The target is the bacterial sigma factor SigB regulation protein RsbQ.

Target sequence: MKVVGAADGPVVMLAHGFGCDQTLWRGVTEILASRFRIVLFDHVGAGAADPAAWDAERYAHMSTYAADIVEIAQELDLTDVTLVGHSVASMMGVLAATAAPDRFTKLILLTPSPRYIDDGDYRGGFSAEDIDELLESLDSNYLGWSASMASVVVNAPDRPELENMWTASVCRTDPACARVFARTTFLSDNRADLPAVPVPTLIIDSARDSLAPPQVGRFVHEQIPGSVRMTLDVSGHCPQITAPELTAETIADFVRPS

Starting nanobody, numbered sequentially like the target: QVQLQESGGGLVQAGGSLRLSCAASERLLKLFIFGWFRQGPGKEREFAAAIYWSRGTTYYADSVKGRFTISRDNDKNTVYLQMNSLKPDDTAVYYCAARFITYTYNYDDEEYIHYWGQGTQVTVSS

Co-folded model of the target and the binder:
Amino acid sequence: MKVVGAADGPVVMLAHGFGCDQTLWRGVTEILASRFRIVLFDHVGAGAADPAAWDAERYAHMSTYAADIVEIAQELDLTDVTLVGHSVASMMGVLAATAAPDRFTKLILLTPSPRYIDDGDYRGGFSAEDIDELLESLDSNYLGWSASMASVVVNAPDRPELENMWTASVCRTDPACARVFARTTFLSDNRADLPAVPVPTLIIDSARDSLAPPQVGRFVHEQIPGSVRMTLDVSGHCPQITAPELTAETIADFVRPS
Amino acid sequence: QVQLQESGGGLVQAGGSLRLSCAASERLLKLFIFGWFRQGPGKEREFAAAIYWSRGTTYYADSVKGRFTISRDNDKNTVYLQMNSLKPDDTAVYYCAARFITYTYNYDDEEYIHYWGQGTQVTVSS
């Protein structure tokens, strides 16, 4: 883990999603560092995390990642933390804030989805067969999958360096860990966890997101009591990469309202 | 990254037939829905047909249903649009398009298209 920025500033903890690591927050951290104390880390199985901490059975459960987030805040003796979760880490943040509301006093969900697979009237955006195909493609050709998914996830065809950042992050991940993490992400259902969130919550989503469609952001907003939703007029699943200034200022305004 | 190359456009008499082809370079075609959009003179681009690569499920705009057939060939990585009973109103630039497998109920929304071909002209004379 890494602590940067203003030592006496309000604490913002940034949790990366699938295929990412802490380095993909760089655009946001460069903007926030003058005002906030920023906590960065890699999930077990990602980035520079200790390989010896990996256990495929334990890390098949989202609650394990959420428990690790709580543990980091405990080890650093942090309170009044704003927890920012990107993508699947949004639901890890829901679980962490619910478990430790004495530490995590604000929650920001960046491009959240509580469930990817459709269910009756719930429109997650994917059939079960779609998700099976996604996961099977990852299993059979991790490098090809990584390259194809960069354009879908980042969706910045006029800025290939940004898509390359995401691809490089995925390629640093052990494929065995990625298989488990992807299943933990795409087979999850956290809809029941949303009404229990006990802290002020901001939802930041993208107007055009192939993984977390607008109806999903609307559902999350409707289910979390008192939450605020900000839809950014951007494309892609990773506004922290493609629109770091807009994303950072949206975060800052929620942490310290003017 | 998907690259799309259309062919098969041209001039045809009303009531005639034409087959468009779209060669796709992407080896993970199973993660995509392929389709055809068209733009007539002075009009907005509109959806014509789509096919789920992995499942073969097809969708059609009402204006072409029963006359157009979309298909794919796994061995050639190619999507086809067979256009029968052509009308002068079918005159347009036809674009091959690919999108990620999300939003199966929004297959006709071009805001979710990730890749576009260059387009091929179809002209139907009276």

All structures and effects on binding here come from a prediction model, not from laboratory measurements.

Problem: In the binder, R27 grazes target G144, F100 nestles among target F126, L134, M149, V152 and L211, and Y105 rests on target R123. Is R27H+F100H+Y105T bad news for binding?

Solution: Yes, predicted binding is far worse, and the model cannot place the candidate confidently. Histidine is probably too polar for that greasy pocket, though the other edits may contribute.

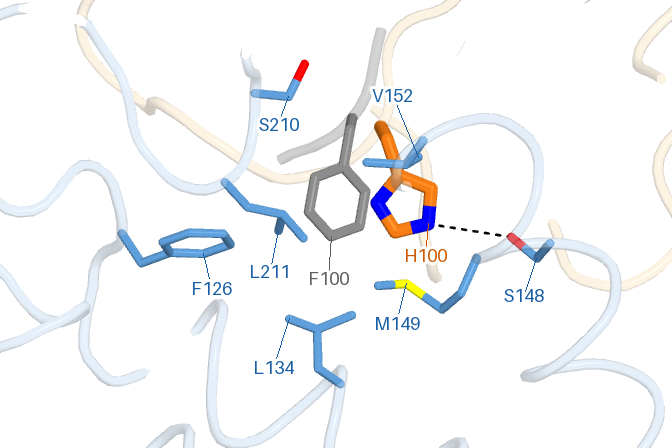
F100H near target F126, L134, M149 and V152, with the old side chain gray, the new one orange and target residues blue. Only one of the repeated predictions is pictured each time, with dashes for its possible hydrogen bonds; the text follows the consensus of the predictions, so the two can differ.

Problem: Binder L28 lies against target G144 and W145, I101 against target D130, and Y105 against target R123. Does binding survive L28F+I101K+Y105F intact?

Solution: Yes, it is predicted to stay about level, so the start remains the running best. F28 also reaches target S137 and N141, and K101 forms salt bridges with target D130 and E133. Losses may offset this: F105 has no steady partner, and binder K30 and L31 leave target E133.

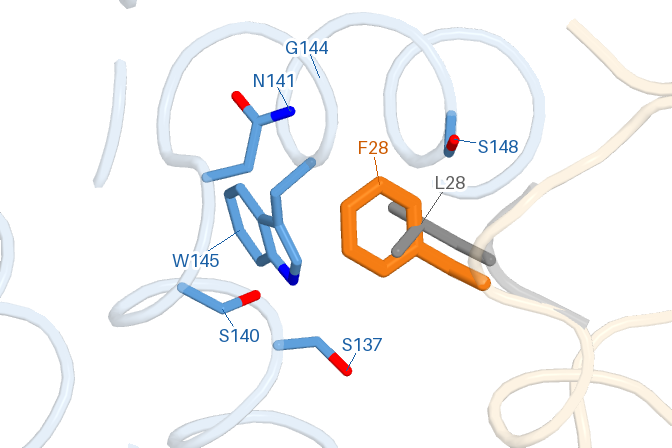
L28F beside target S137, N141, G144 and W145.

Problem: Binder Y52 hydrogen-bonds to target D130, which I101 also touches, while Y112 skims target A207 and P214. What happens to binding with Y52N+I101L+Y112S?

Solution: It probably stays level, and the edits are dropped. L101 adds contact with target F126, while N52 and S112 hold nothing steadily. Both tyrosines look dispensable here.

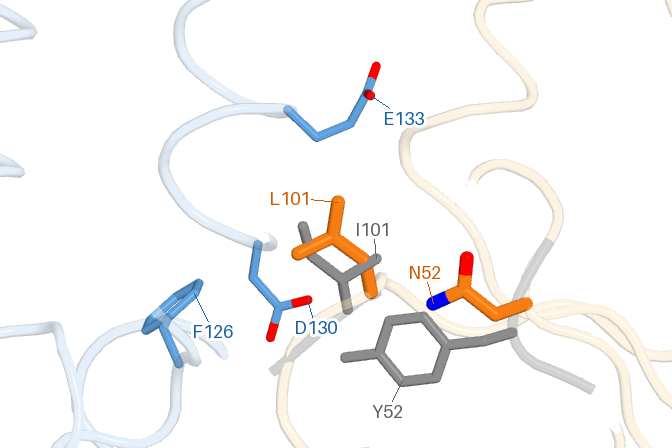
I101L and Y52N near target F126, D130 and E133.

Problem: Binder F32 touches target V152, Y52 bonds to target D130, and Y105 meets target R123. How would you describe the impact of F32L+Y52G+Y105R?

Solution: Strongly negative, most likely, with no reliable pose. Arginine may be repelled by target R123, glycine may loosen CDR2, or leucine may cover target V152 poorly.

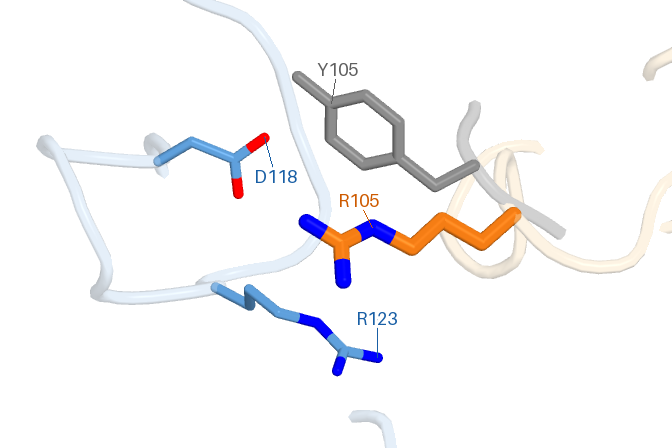
Y105R near target D118 and R123.

Problem: Binder L31 touches target E133, L134 and S137, F100 fills its pocket, and Y103 bonds to the backbone of target G125 and D209. Is L31W+F100Y+Y103N bad news?

Solution: Yes, the prediction is far worse and the placement uncertain. Tryptophan may crowd the target's helix, and a buried tyrosine hydroxyl may lack a partner.

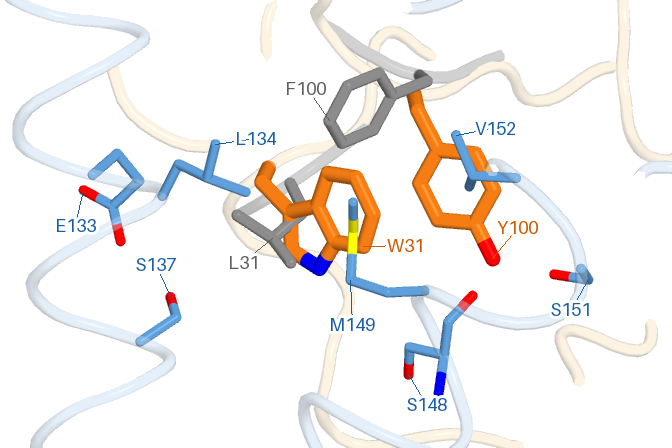
L31W and F100Y, laid onto the earlier pose, near target L134, S137, M149 and V152.

Problem: Binder Y52 bonds to target D130, and Y112 brushes target A207 and P214. Does binding survive Y52P+Y112F?

Solution: Yes, essentially intact in the model, and the running best stands. Neither new residue keeps a steady contact, again suggesting that these positions contribute little.

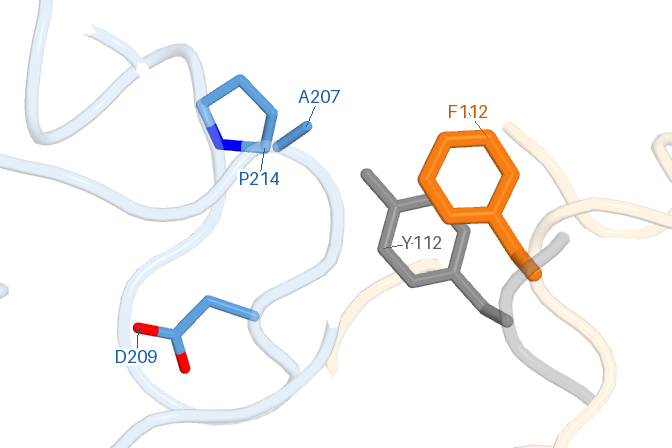
Y112F near target A207, D209 and P214.

Problem: Binder E26 has no steady partner, F100 sits in its pocket, and Y112 is at the rim. What happens with E26Q+F100W+Y112N?

Solution: Binding probably deteriorates sharply, and no convincing pose emerges. Since the other two positions hardly touch the target, the likeliest cause is that tryptophan is too bulky for the pocket.

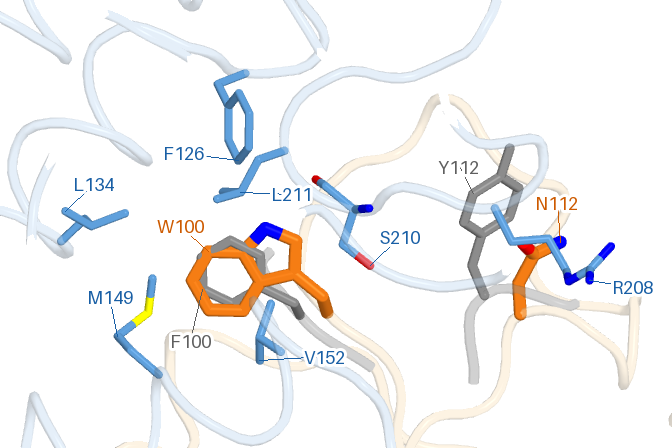
F100W and Y112N with target F126, M149, V152, R208 and L211.

Problem: Binder E26 makes no lasting contact, while F32 and F100 both press on target V152. What is the impact of E26S+F32I+F100I?

Solution: Very negative, most likely, again without a trustworthy pose. Isoleucine is hydrophobic but branched, so these sites may need a flat ring as well as greasiness.

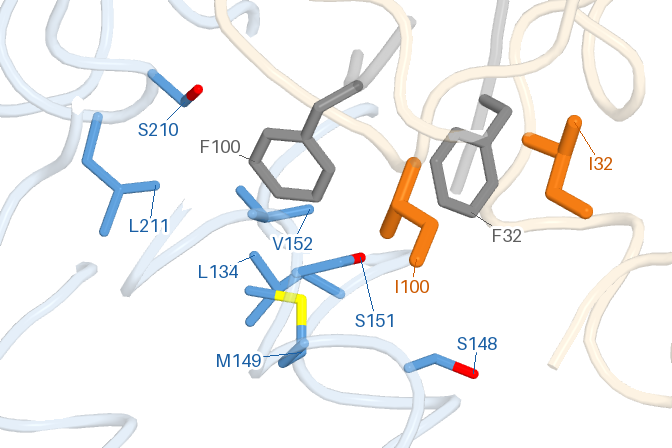
F100I and F32I near target L134, M149, V152 and L211.

Problem: Binder K30 touches target E133, and Y105 touches target R123. Y103 bonds to the backbone of target G125 and D209 and covers target S210, P213 and P214. Is K30R+Y103R+Y105F bad news?

Solution: No, the predicted news is good, and this becomes the running best. R30 forms salt bridges with target E133 and E136. R103 keeps the backbone bond to target G125, bonds to target S127 and pairs with target D130. F105 has no steady contact, so matching positive charges to this acidic stretch is the likely benefit.

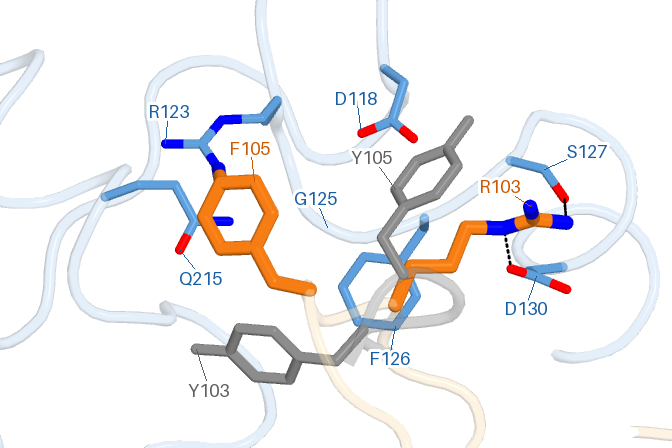
Y103R and Y105F near target R123, G125, S127 and D130.

Problem: Binder Y52 now lacks a steady contact, F100 occupies the pocket, and Y112 skims target D209, S210 and P214. Does binding survive Y52V+F100A+Y112L?

Solution: No, it is predicted to weaken greatly, with no dependable pose. Alanine would leave the pocket largely empty.

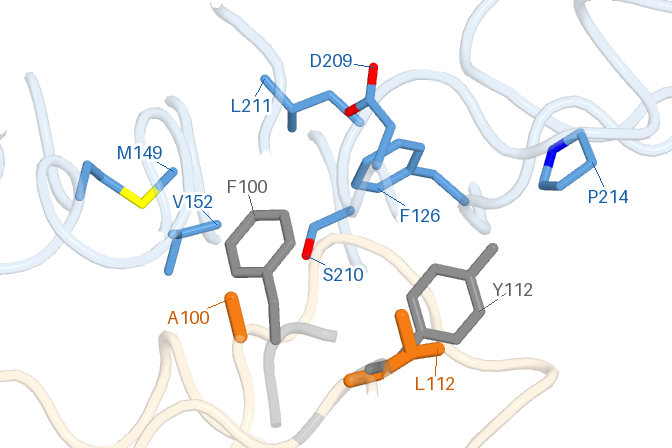
F100A and Y112L near target F126, M149, V152 and P214.

Problem: Binder R27 grazes target A147 and S148, T104 has no steady partner, and Y115 bonds to target S151. What happens with R27F+T104A+Y115N?

Solution: Binding probably improves, and all three edits carry forward. A104 settles on target P213, F27 only brushes target S148, and N115 loses the bond. Binder T102 gains a bond to the backbone of target G125, so CDR3 may be seating better.

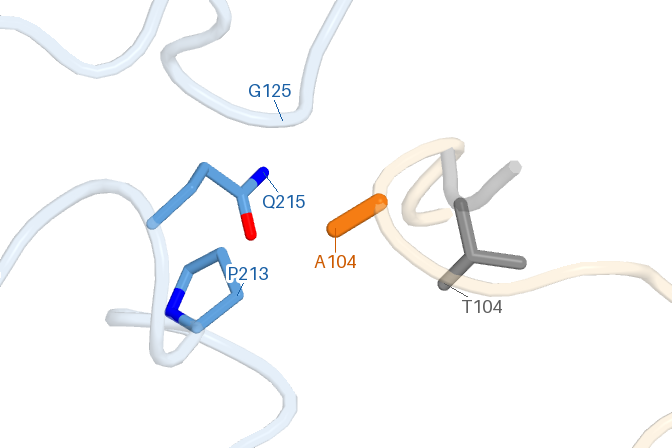
T104A beside target G125, P213 and Q215.

Problem: Binder L28 lies on target S137, G144 and W145, Y52 again bonds to target D130, and Y112 touches target R208. How would you describe the impact of L28Y+Y52L+Y112K?

Solution: Heavily negative, most likely, and the pose is unresolved. Lysine could repel target R208. Phenylalanine was tolerated at binder position 28, so any trouble there may involve tyrosine's hydroxyl.

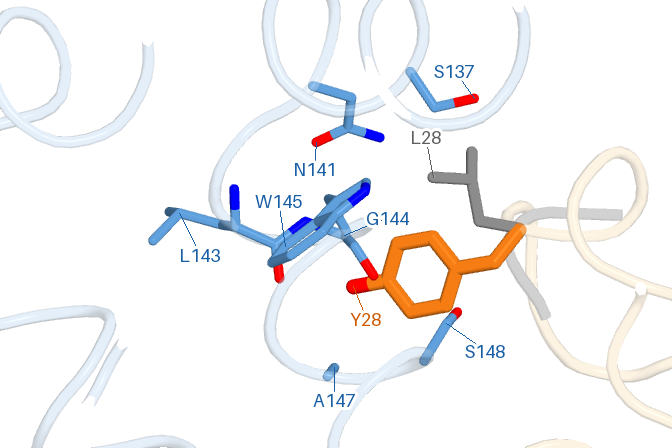
L28Y, laid onto the earlier pose, near target S137, N141, G144 and W145.

Problem: Binder L28 lies on target S137, G144 and W145, F100 fills the pocket, and A104 touches target P213. Is L28M+F100A+A104T bad news?

Solution: Yes, predicted binding is far worse. M28 keeps similar contacts, but A100 reaches only target V152, and T104 leaves target P213. The emptied pocket is probably the main cost.

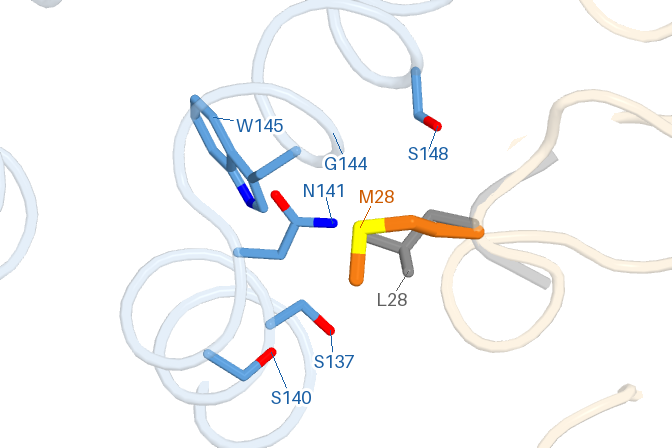
L28M beside target S137, G144, W145 and S148.

Problem: Binder Y52 bonds to target D130, F100 sits in the pocket, and Y112 touches target R208. Does binding survive Y52V+F100R+Y112R?

Solution: No, it falls steeply in the model, which finds no credible pose. One arginine would bury a charge among hydrophobic residues, and the other would face a like charge.

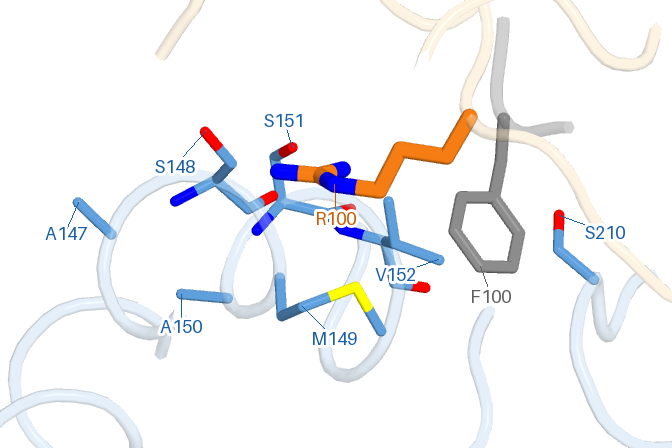
F100R, laid onto the earlier pose, near target M149, V152 and S210.

Problem: Binder I101 touches target D130, R103 pairs with that aspartate and bonds to target G125, and Y112 touches target R208. What happens with I101R+R103Y+Y112S?

Solution: Binding probably deteriorates badly. R101 forms salt bridges with target D130 and E133, but Y103 turns to target D118 and lacks the backbone bond to target G125. S112 holds nothing, as when it was tolerated earlier. Losing R103 is a plausible cause, and new salt bridges are no guarantee.

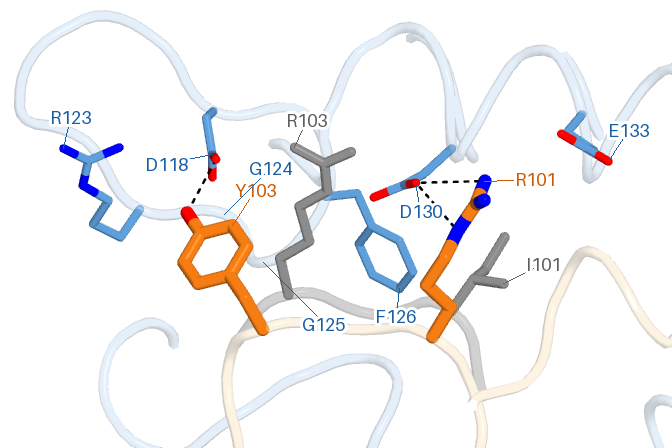
R103Y and I101R near target D118, G125, D130 and E133.

Problem: Binder R55 pairs with target D130, while H114 touches target V152 and bonds to target S210. What is the impact of R55K+H114L?

Solution: Positive, most likely, and both edits join the running best. K55 keeps the salt bridge, while L114 gives up the hydrogen bond and rests on target V152 and N155. These modest changes do not clearly explain the gain.

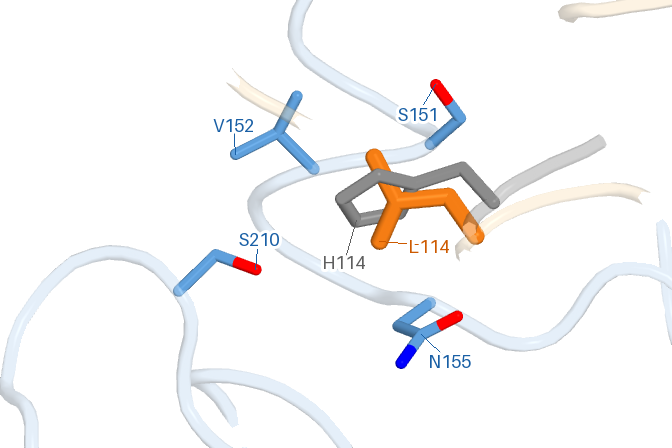
H114L beside target V152, N155 and S210.

Problem: Binder L28 lies on target N141, G144 and W145, and I101 on target D130. Y112 contacts target A207 and R208, and L114 touches target V152 and N155. Is L28I+I101K+Y112N+L114N bad news?

Solution: No, predicted binding improves, and the edits are kept. I28 adds packing on target S148, K101 pairs with target D130 and E133, N114 bonds through its backbone to target N155, and N112 barely engages. Charge matching may help, but an earlier candidate with I101K only stayed level, so no single edit earns the credit.

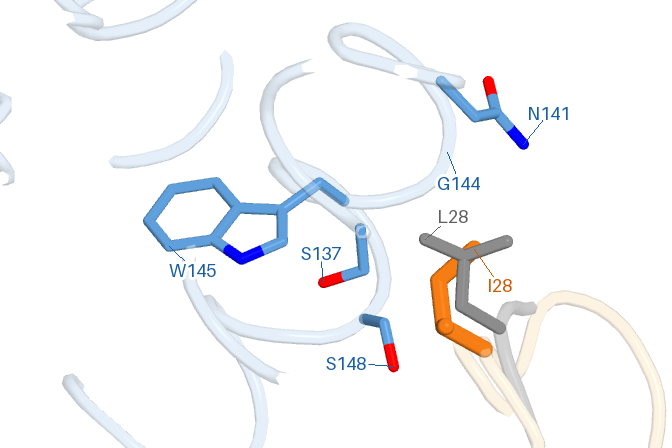
L28I beside target N141, G144, W145 and S148.

This last candidate is the overall best, with a confidently modelled interface and far better predicted binding than the start.

Final sequence: QVQLQESGGGLVQAGGSLRLSCAASEFILRLFIFGWFRQGPGKEREFAAAIYWSKGTTYYADSVKGRFTISRDNDKNTVYLQMNSLKPDDTAVYYCAARFKTRAFNYDDEENINNWGQGTQVTVSS

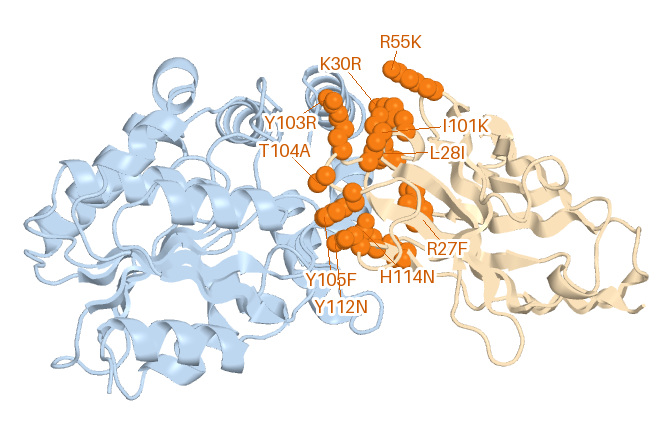
The final complex, with the target pale blue, the binder pale orange and side chains that differ from the start as orange spheres.

The predictions favor phenylalanine at binder position 100, in the pocket lined by target F126, L134, M149, V152 and L211. Every candidate replacing it fares far worse, though always alongside other edits. Around it, they favor hydrophobic binder residues: I28 on target G144 and W145, L31 on target L134, F32 on target V152, and a small A104 on target P213.

They also favor positive side chains at binder positions 30, 55, 101 and 103, facing the target's acidic D118, E129, D130 and E133, with binder T102 and R103 bonding to the backbone of target G125. Binder positions 52 and 112 look more forgiving. The changes to avoid are shrinking, enlarging or adding polarity to F100 and, more tentatively, replacing F32 or placing positive charge beside target R123 or R208.